Fitting an antibody Fv to a helical face of acylphosphatase

The surface this antibody covers on a Methylocystaceae acylphosphatase comprises two helices, a loop and the adjoining strand. It mixes hydrophobic side chains with acidic and basic ones. All structures and binding outcomes here are computed predictions, not measurements.

Target sequence: MRRKALRIIVSGRVQGVGFRAFLAHAAARLELSGFARNRGQDEVETLVAGEATALEDFARLARHGPPGARVESYREEEASAAEAGEAGFVVAPSV

Starting Fv: VH: QVQLVQSGAEVKKPGSSVKVSCKASGGTLSKIFISWVRQAPGQGLEWMGGILASLGITNYAQKFQGRVTITADESTSTAYMELSSLRSEDTAVYYCAREQRSSGGLDFWGQGTLVTVSS VL: DIQMTQSPSSLSASVGDRVTITCRASQSINTFLNWYQQKPGKAPKLLIYAASKLQSGVPSRFSGSGSGTDFTLTISSLQPEDFATYYCQQGMGGEYTFGQGTKVEIK

In silico complex, binder last:
């Protein structure tokens, strides 16, 4: 029962700045599965699953984002690991 | 328990650079966020930036963007902060600190490194 | 960036008094608020993290409360060793920022 999942939503200057690619590279290095996608005009949603300390690292990176991003709001909530899928991290279609 | 031991005090001339080291003693930098914070004499605390040492991923305060470089060397368990184009207002004690991932709280601090910038 | 404003900037109190220090964020930081104690010549020491959680090794007379924009550090019964400057810090993201500090002097 070491695998956990988080849903994270950030807003601000977070689209068009390489945020989803940044999250995908971080997830791959941290061995996390899930997805990242744009939501509306000003949000990025990411759902990630994996080892608890890796999720904390990922969340910390998401609070800051890549160079050029400006995170103005941040929220996270527990999610089910099933929502993240079993392997890999993808950039998903916008919603 | 990880201890953070910093390099010694430095006196620098305006326009030069300084590189302060922060060595993790009794542990490793693996999967640790290290933040750098400075404090000018008689002033408050100012966050400069941080690094997830194992991945080399950094974040910088906008004020220091372009002048500060934070790096880490996992093989020596040492993080570094380099500040360039020094001015007299950069005179301060520079701290490294371990950051709690979930809160951004800085729970273990190095002893501090005084950097004095004078002509 | 997120500005953190502490109040008061200084105070004097007697041993045994209840002391309250406040910190206001310029925008919501949820519970990403940390409190530090700093004595002259020493590095800051983390007291409270995530607004209300007591750091290991910190006496239980220290407590924190709040969420969103308004936060409070309370010392329930001031002790002589609590003479120090106290700082709040937001840890939500972007750039971490500190309040300007509150100096607590013991009468």
């Amino acid at each position: 029962m070491r695998r956990k999942a988080l849903r994270i939503i950030v807003s601000g200057r977070v689209q068009g700045v390489g945020f989803r690619a940044f999250l995908a590279h971080a997830a791959a290095r941290l061995e996390l599965s899930g997805f990242a996608r744009n939501r509306g005009q000003d949000e990025v949603e990411t759902l990630v699953a994996g080892e608890a300390t890796a999720l904390e690292d990922f969340a910390r990176l998401a609070r800051h984002g890549p160079p050029g991003a400006r995170v103005e709001s941040y929220r996270e909530e527990e999610a089910s690991a099933a929502e993240a899928g079993e392997a890999g991290f993808v950039v998903a279609p916008s919603v | 328990q990880v201890q953070l031991v910093q390099s010694g005090a430095e006196v620098k001339k305006p326009g030069s650079s300084v590189k302060v080291s922060c060595k993790a003693s009794g542990g490793t930098l693996s999967k640790i966020f290290i933040s750098w914070v400075r404090q000018a004499p008689g002033q408050g605390l100012e966050w400069m930036g941080g690094i997830l040492a194992s991945l080399g991923i950094t974040n910088y305060a906008q004020k220091f963007q372009g002048r500060v470089t934070i790096t880490a060397d996992e093989s020596t368990s040492t993080a570094y902060m380099e500040l360039s184009s020094l001015r007299s207002e950069d005179t301060a004690v520079y701290y490294c600190a371990r950051e709690q991932r979930s809160s951004g709280g800085l729970d273990f601090w190095g002893q501090g490194t005084l950097v004095t910038v004078s002509s | 960036d997120i500005q953190m404003t502490q109040s008061p900037s200084s105070l004097s109190a007697s041993v045994g008094d209840r002391v309250t220090i406040t910190c206001r964020a310029s925008q919501s930081i949820n519970t990403f608020l940390n409190w530090y104690q700093q004595k002259p010549g020493k590095a800051p020491k983390l007291l409270i993290y995530a607004a209300s959680k007591l750091q290991s090794g910190v006496p239980s007379r220290f407590s924190g409360s709040g969420s969103g924009t308004d936060f409070t550090l309370t010392i329930s019964s001031l002790q002589p060793e609590d003479f120090a400057t106290y700082y709040c810090q937001q840890g939500m993201g972007g750039e971490y920022t500190f309040g300007q500090g509150t100096k607590v002097e013991i009468k």

Numbering runs sequentially along each chain, not by an antibody scheme. Binder residues are marked heavy-chain or light-chain, and unmarked residues are the target's. Each candidate is built on and compared with the best design so far, the incumbent.

The first candidate puts phenylalanine in place of heavy-chain Leu55, threonine in place of heavy-chain Arg101, aspartate in place of heavy-chain Ser103 and leucine in place of light-chain Gly94. The original residues respectively rest on Arg29 and Leu30, form a salt bridge with Asp57, graze Arg63, and make backbone hydrogen bonds to Arg63 and His64. The combination is predicted to reduce affinity greatly. No reliable pose emerges, so no edit can be singled out.

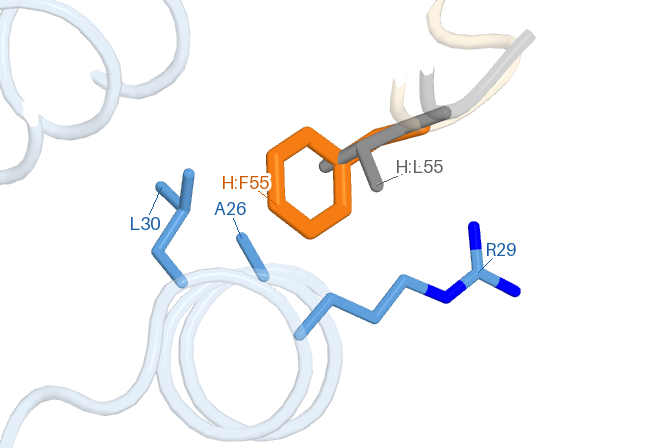
Phenylalanine (orange) in place of heavy-chain Leu55 (gray), laid onto the earlier pose, with the target's Ala26, Arg29 and Leu30 in blue. Only one of the repeated predictions is pictured each time, with dashes for its possible hydrogen bonds; the text counts only contacts that most of the models share.

Next comes leucine in place of heavy-chain Ile57, a CDR-H2 residue lying against Phe22 and Leu61. This variant is predicted to show weaker binding than the incumbent. Leucine keeps Leu61 but loses Phe22, and the backbone of heavy-chain Leu55 loses its hydrogen bond to Arg29. The different branching may unsettle the loop in this setting.

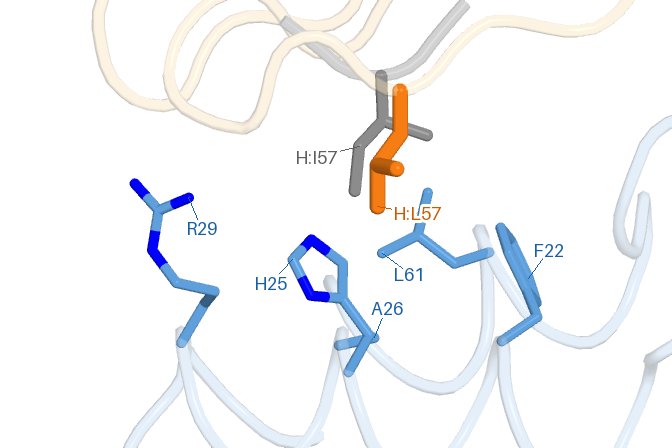
Leucine in place of heavy-chain Ile57, with Phe22, Arg29 and Leu61.

Another candidate has phenylalanine in place of heavy-chain Asn59 and, in CDR-L3, tyrosine in place of light-chain Met92, leucine in place of light-chain Gly93 and histidine in place of light-chain Tyr96. The asparagine hydrogen-bonds to Arg60, the methionine lies on Tyr74, the glycine skims Arg63 and His64, and the original tyrosine hydrogen-bonds to Arg60, Arg63 and His64. Predicted affinity is improved, and all four edits carry forward.

Heavy-chain Phe59 now meets Phe22, Leu61 and His64. Light-chain Tyr92 covers Ser73 and Tyr74 and hydrogen-bonds to the latter's backbone, light-chain Leu93 reaches Glu72, and light-chain His96 makes no stable contact. Added packing may outweigh the lost hydrogen bonds, though the credit cannot be divided.

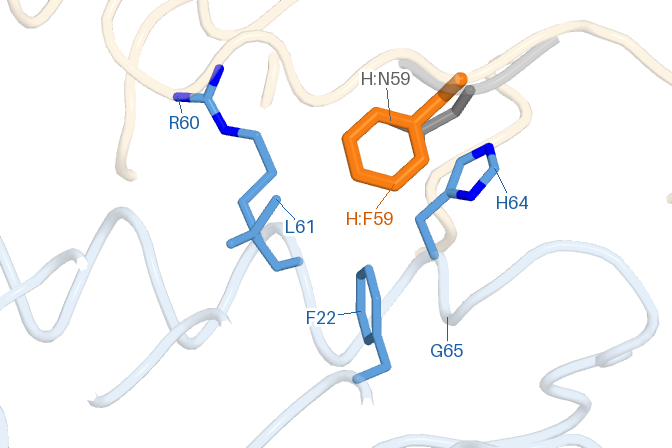
Phenylalanine in place of heavy-chain Asn59, with Phe22, Arg60, Leu61 and His64.

Consider aspartate in place of light-chain Tyr92, the ring now lying along the target's strand. Its computed affinity comes out behind the incumbent's. Aspartate forms a salt bridge with Arg63, but the strand contacts vanish and the pose shifts. An exposed ion pair is apparently a poor exchange for the tyrosine's fit.

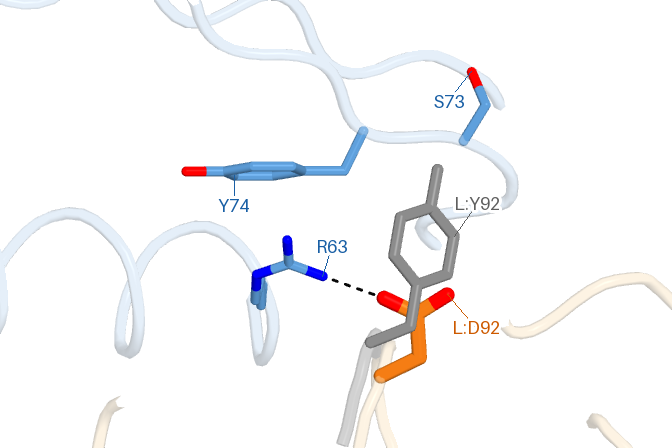
Aspartate in place of light-chain Tyr92, with Arg63, Ser73 and Tyr74.

The next candidate pairs tyrosine in place of light-chain Phe32, which rests on Arg63, with serine in place of light-chain Gly94, now only brushing Arg63 and His64. In short, worse binding is expected. Serine hydrogen-bonds to Arg60 and His64, but the tyrosine merely grazes Arg63, and heavy-chain Phe59 leaves Phe22. New hydrogen bonds may not repay disturbed packing, but neither edit is isolated.

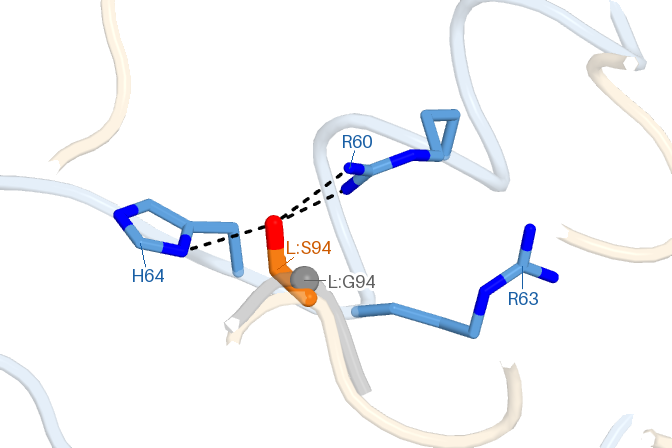
Serine in place of light-chain Gly94, with Arg60, Arg63 and His64.

Glutamine in place of heavy-chain Leu55 is then combined with lysine in place of heavy-chain Arg101. The leucine sits on Arg29 and Leu30, while the arginine lies along Thr53, Glu56 and Asp57, pairing with the last. This is modelled as a strongly affinity-reducing change. The binder shifts, leaving glutamine faintly touching Phe89 and lysine faintly touching Arg29, and light-chain packing on Glu72 and Tyr74 is lost. Conserving the charge does not suffice to hold this pose.

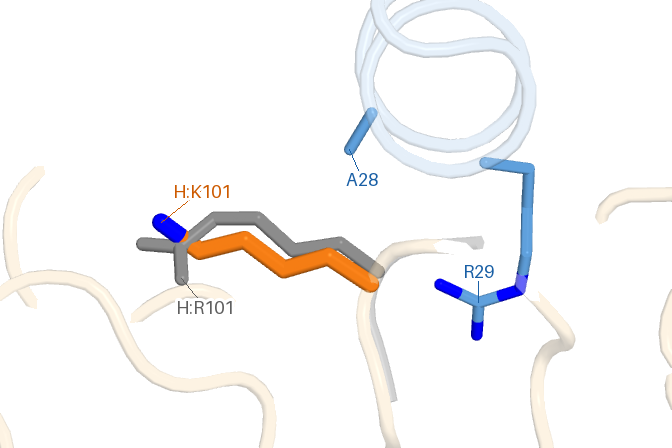
Lysine in place of heavy-chain Arg101, with Ala28 and Arg29 and the old binder laid onto the new pose.

Serine in place of light-chain Tyr92 puts a small hydroxyl side chain where the ring meets Ser73 and Tyr74. The variant is expected to bind far more weakly than the incumbent. Only the backbone hydrogen bond to Arg63 survives at this position, suggesting that the tyrosine's value lies in reaching the strand.

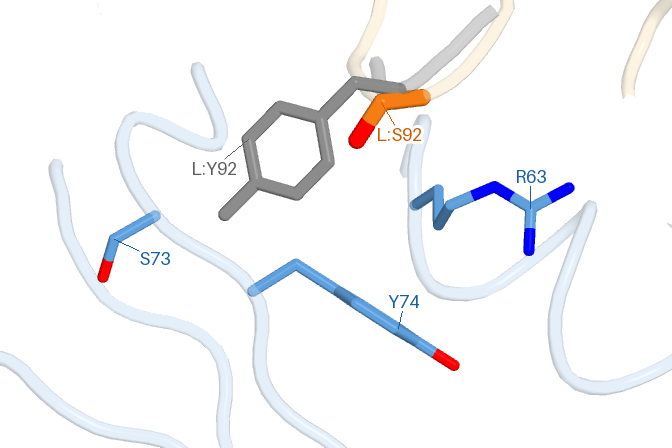
Serine in place of light-chain Tyr92, with Arg63, Ser73 and Tyr74.

A further candidate has leucine in place of heavy-chain Phe59, phenylalanine in place of heavy-chain Arg101, arginine in place of light-chain Leu93 and tyrosine in place of light-chain Gly94. The outgoing residues respectively cover Phe22, Leu61 and His64, pair with Asp57, rest on Glu72, and skim Arg63 and His64. Predicted affinity is severely compromised. Without a trustworthy pose, contacts cannot explain the loss or convict any one edit.

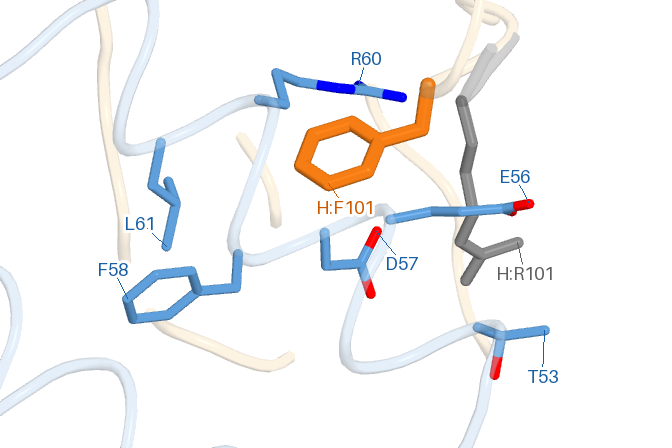
Phenylalanine in place of heavy-chain Arg101, laid onto the earlier pose, with Thr53, Glu56, Asp57 and Arg60.

Next are tryptophan in place of heavy-chain Ile57, asparagine in place of heavy-chain Phe59, valine in place of light-chain Tyr92 and phenylalanine in place of light-chain Gly94. The first two originals share Phe22 and Leu61, the tyrosine holds the strand, and the glycine lies near Arg63 and His64. Modelled affinity comes out far behind the incumbent's, and the pose is again uncertain. Each candidate with a bulky replacement for light-chain Gly94 has fared this way, hinting at limited room, though other edits are always present.

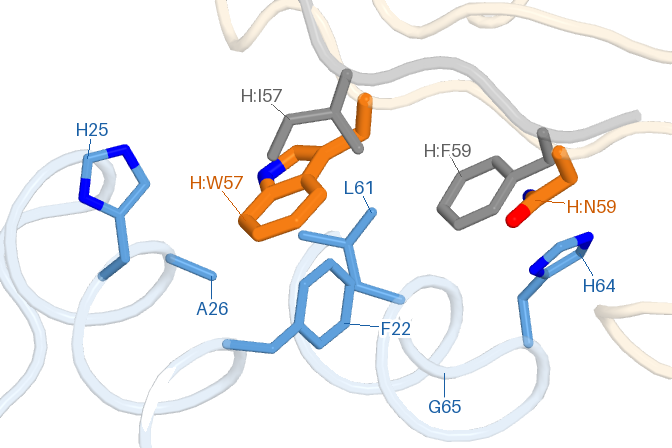
Tryptophan in place of heavy-chain Ile57 and asparagine in place of heavy-chain Phe59, laid onto the earlier pose, with Phe22, Leu61 and His64.

Aspartate in place of heavy-chain Arg101 reverses the charge of the CDR-H3 residue touching Thr53, Glu56 and Asp57. The prediction is worse binding. Those contacts give way to a backbone hydrogen bond with Arg60. A carboxylate is probably unwelcome beside the two acidic residues.

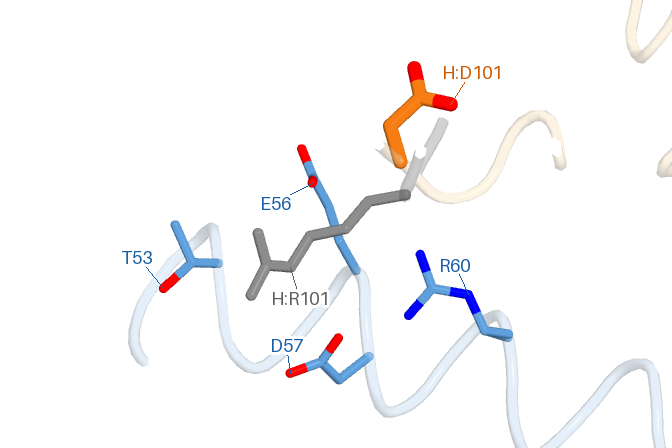
Aspartate in place of heavy-chain Arg101, with Thr53, Glu56, Asp57 and Arg60.

Methionine in place of light-chain Asn30 alters a CDR-L1 residue that now only brushes Tyr74. This is predicted to be roughly affinity-neutral, and the incumbent stays. Methionine makes equally slight contact, so the position seems peripheral.

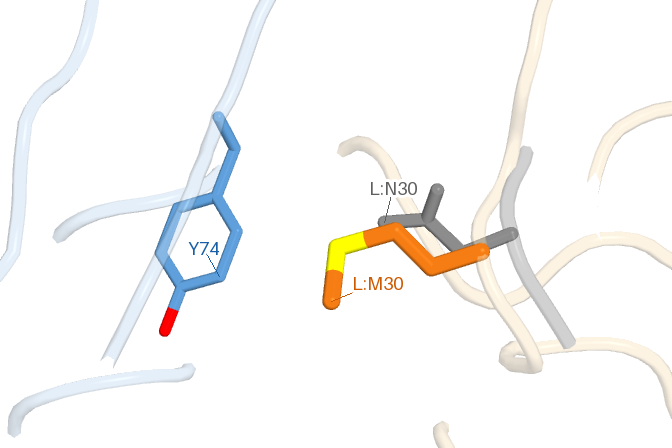
Methionine in place of light-chain Asn30, with Tyr74.

Arginine in place of heavy-chain Ser54, which grazes Arg29, now accompanies tyrosine in place of light-chain Phe32, which rests on Arg63. The variant is predicted to show stronger binding, and it becomes the incumbent. The tyrosine keeps the packing and adds a hydrogen bond to Arg63, while the arginine lightly touches Arg29, Leu30 and Asp57. That bond is a plausible contributor, but the same tyrosine lacked it in the earlier pairing, and neither edit is tested alone.

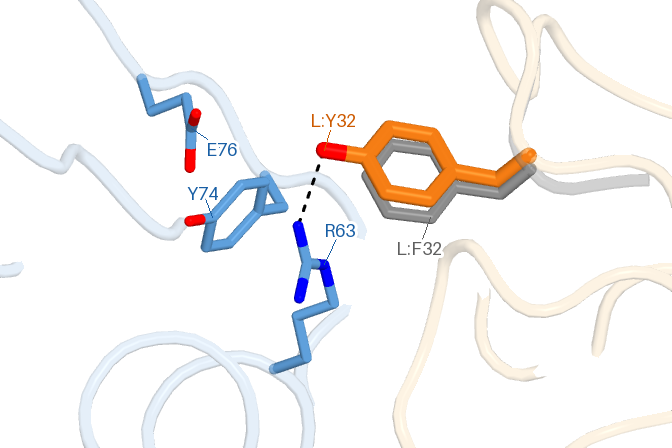
Tyrosine in place of light-chain Phe32, with Arg63, Tyr74 and Glu76.

Histidine in place of light-chain Tyr92 offers a smaller ring where tyrosine lies on Tyr74 and hydrogen-bonds to its backbone. Computed affinity is compromised. Histidine still packs on Tyr74, but the position's hydrogen bonds to Tyr74 and Arg63 disappear, as does the bond from the backbone of light-chain Gly94 to Arg60. Aromatic character alone seems insufficient without tyrosine's length and hydroxyl.

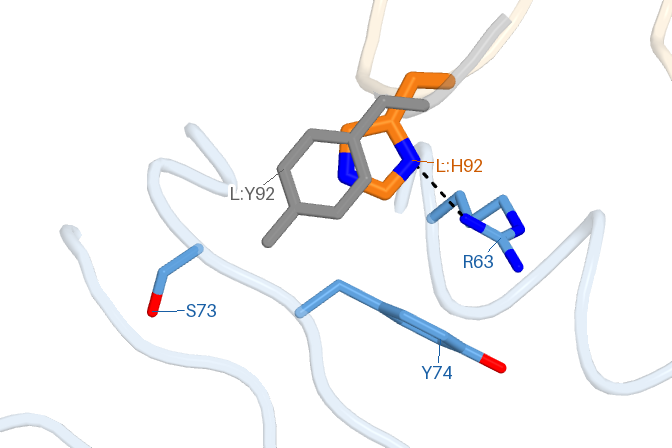
Histidine in place of light-chain Tyr92, with Arg63, Ser73 and Tyr74.

Tyrosine in place of heavy-chain Gly104 adds a ring at a CDR-H3 position with no lasting target contact. Its predicted affinity comes out ahead, and the edit is kept. The tyrosine lies against Arg60 and Arg63 and hydrogen-bonds to Arg63. It probably fills vacant space with suitable chemistry, since an aromatic face packs well against arginine and a hydroxyl can accept a hydrogen bond from it.

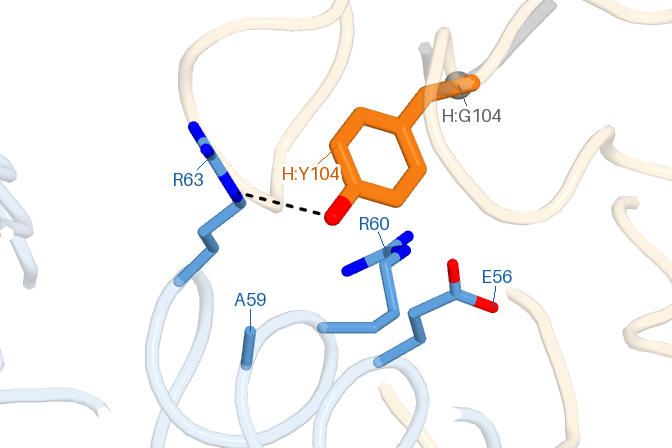
Tyrosine in place of heavy-chain Gly104, with Glu56, Arg60 and Arg63.

Leucine in place of heavy-chain Ile57 returns on this newer background, where isoleucine still touches Phe22 and Leu61. The predicted result is no real change in binding, so isoleucine stays. Leucine again loses Phe22, but this time no loss appears elsewhere. The earlier penalty may therefore have come from disturbing the neighbouring loop.

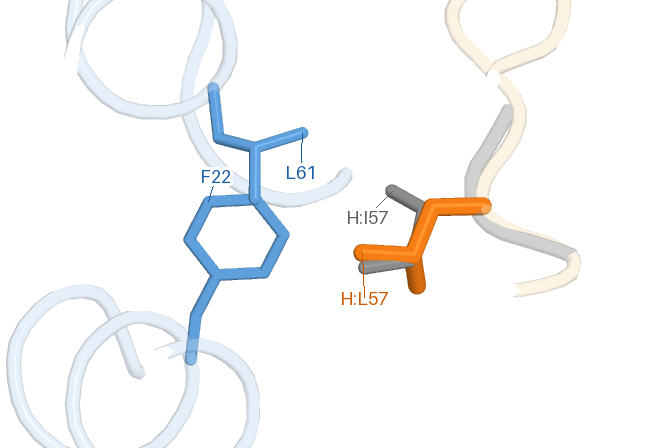
Leucine in place of heavy-chain Ile57, with Phe22 and Leu61.

Now take leucine alone in place of heavy-chain Phe59, which covers Phe22, Leu61 and His64. This is modelled as an affinity-enhancing change and is carried forward. Leucine gives up Phe22, but heavy-chain Ile57 gains His25 and Ala26, and heavy-chain Ser102 hydrogen-bonds to Glu56. The smaller side chain may let the loops settle closer, a benefit hidden when this edit came in a group.

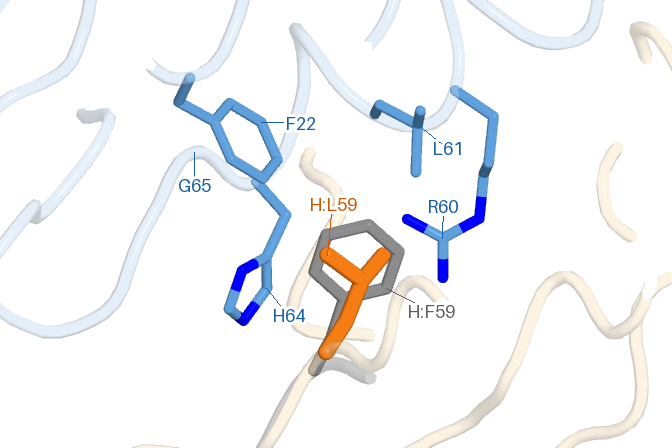
Leucine in place of heavy-chain Phe59, with Phe22, Leu61 and His64.

Phenylalanine in place of heavy-chain Arg101 removes the charge from a residue that touches Thr53 and Glu56 and pairs with Asp57. Binding is expected to be about on par with the incumbent, which stays. The ring rests on Glu56, while the salt bridge and some of the neighbouring residues' new contacts are lost. The contacts do not explain the tie, but the salt bridge appears dispensable here.

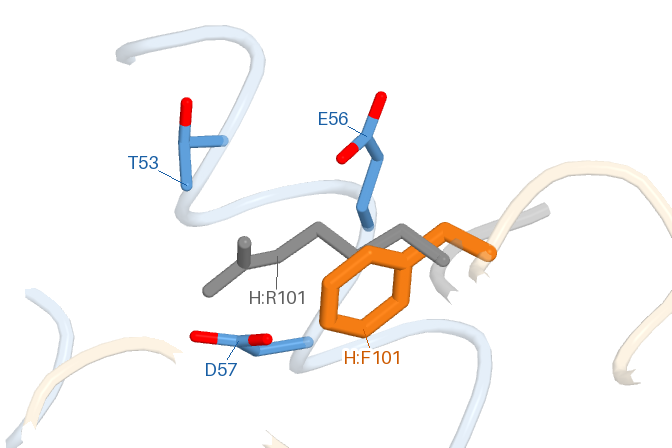
Phenylalanine in place of heavy-chain Arg101, with Thr53, Glu56 and Asp57.

The best design carries heavy-chain Arg54, Leu59 and Tyr104 with light-chain Tyr32, Tyr92, Leu93 and His96. It has a confidently modelled interface and is predicted to bind far better than the starting Fv.

Final Fv: VH: QVQLVQSGAEVKKPGSSVKVSCKASGGTLSKIFISWVRQAPGQGLEWMGGILARLGITLYAQKFQGRVTITADESTSTAYMELSSLRSEDTAVYYCAREQRSSYGLDFWGQGTLVTVSS VL: DIQMTQSPSSLSASVGDRVTITCRASQSINTYLNWYQQKPGKAPKLLIYAASKLQSGVPSRFSGSGSGTDFTLTISSLQPEDFATYYCQQGYLGEHTFGQGTKVEIK

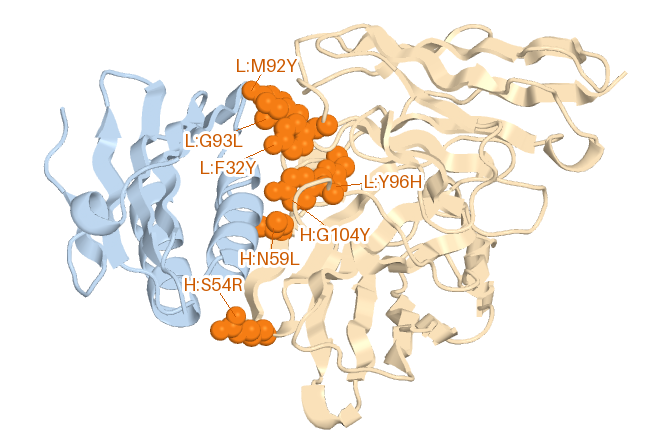
The final complex, with the target pale blue, the binder pale orange and side chains that differ from the start as orange spheres.

On this target, the predictions favor surrounding Arg60 and Arg63 with rings and hydrogen-bonding partners. Heavy-chain Tyr104 meets both and light-chain Tyr32 meets Arg63, while heavy-chain Glu99 and light-chain His96 engage Arg60. Along the strand they favor tyrosine at light-chain 92, which both packs and bonds to Tyr74, with light-chain Leu93 beside it. Over the helices they favor medium-sized aliphatic residues: heavy-chain Leu55 on Arg29 and Leu30, heavy-chain Ile57 on Phe22 and Leu61, and heavy-chain Leu59 on Leu61 and His64. Beside Glu56 and Asp57, heavy-chain 101 accepts arginine or phenylalanine.

The predictions disfavor aspartate at heavy-chain 101 and smaller residues at light-chain 92. Replacing heavy-chain Leu55 or light-chain Gly94, whose backbone bonds to Arg60 and Arg63, also looks risky, although that evidence comes only from combined edits.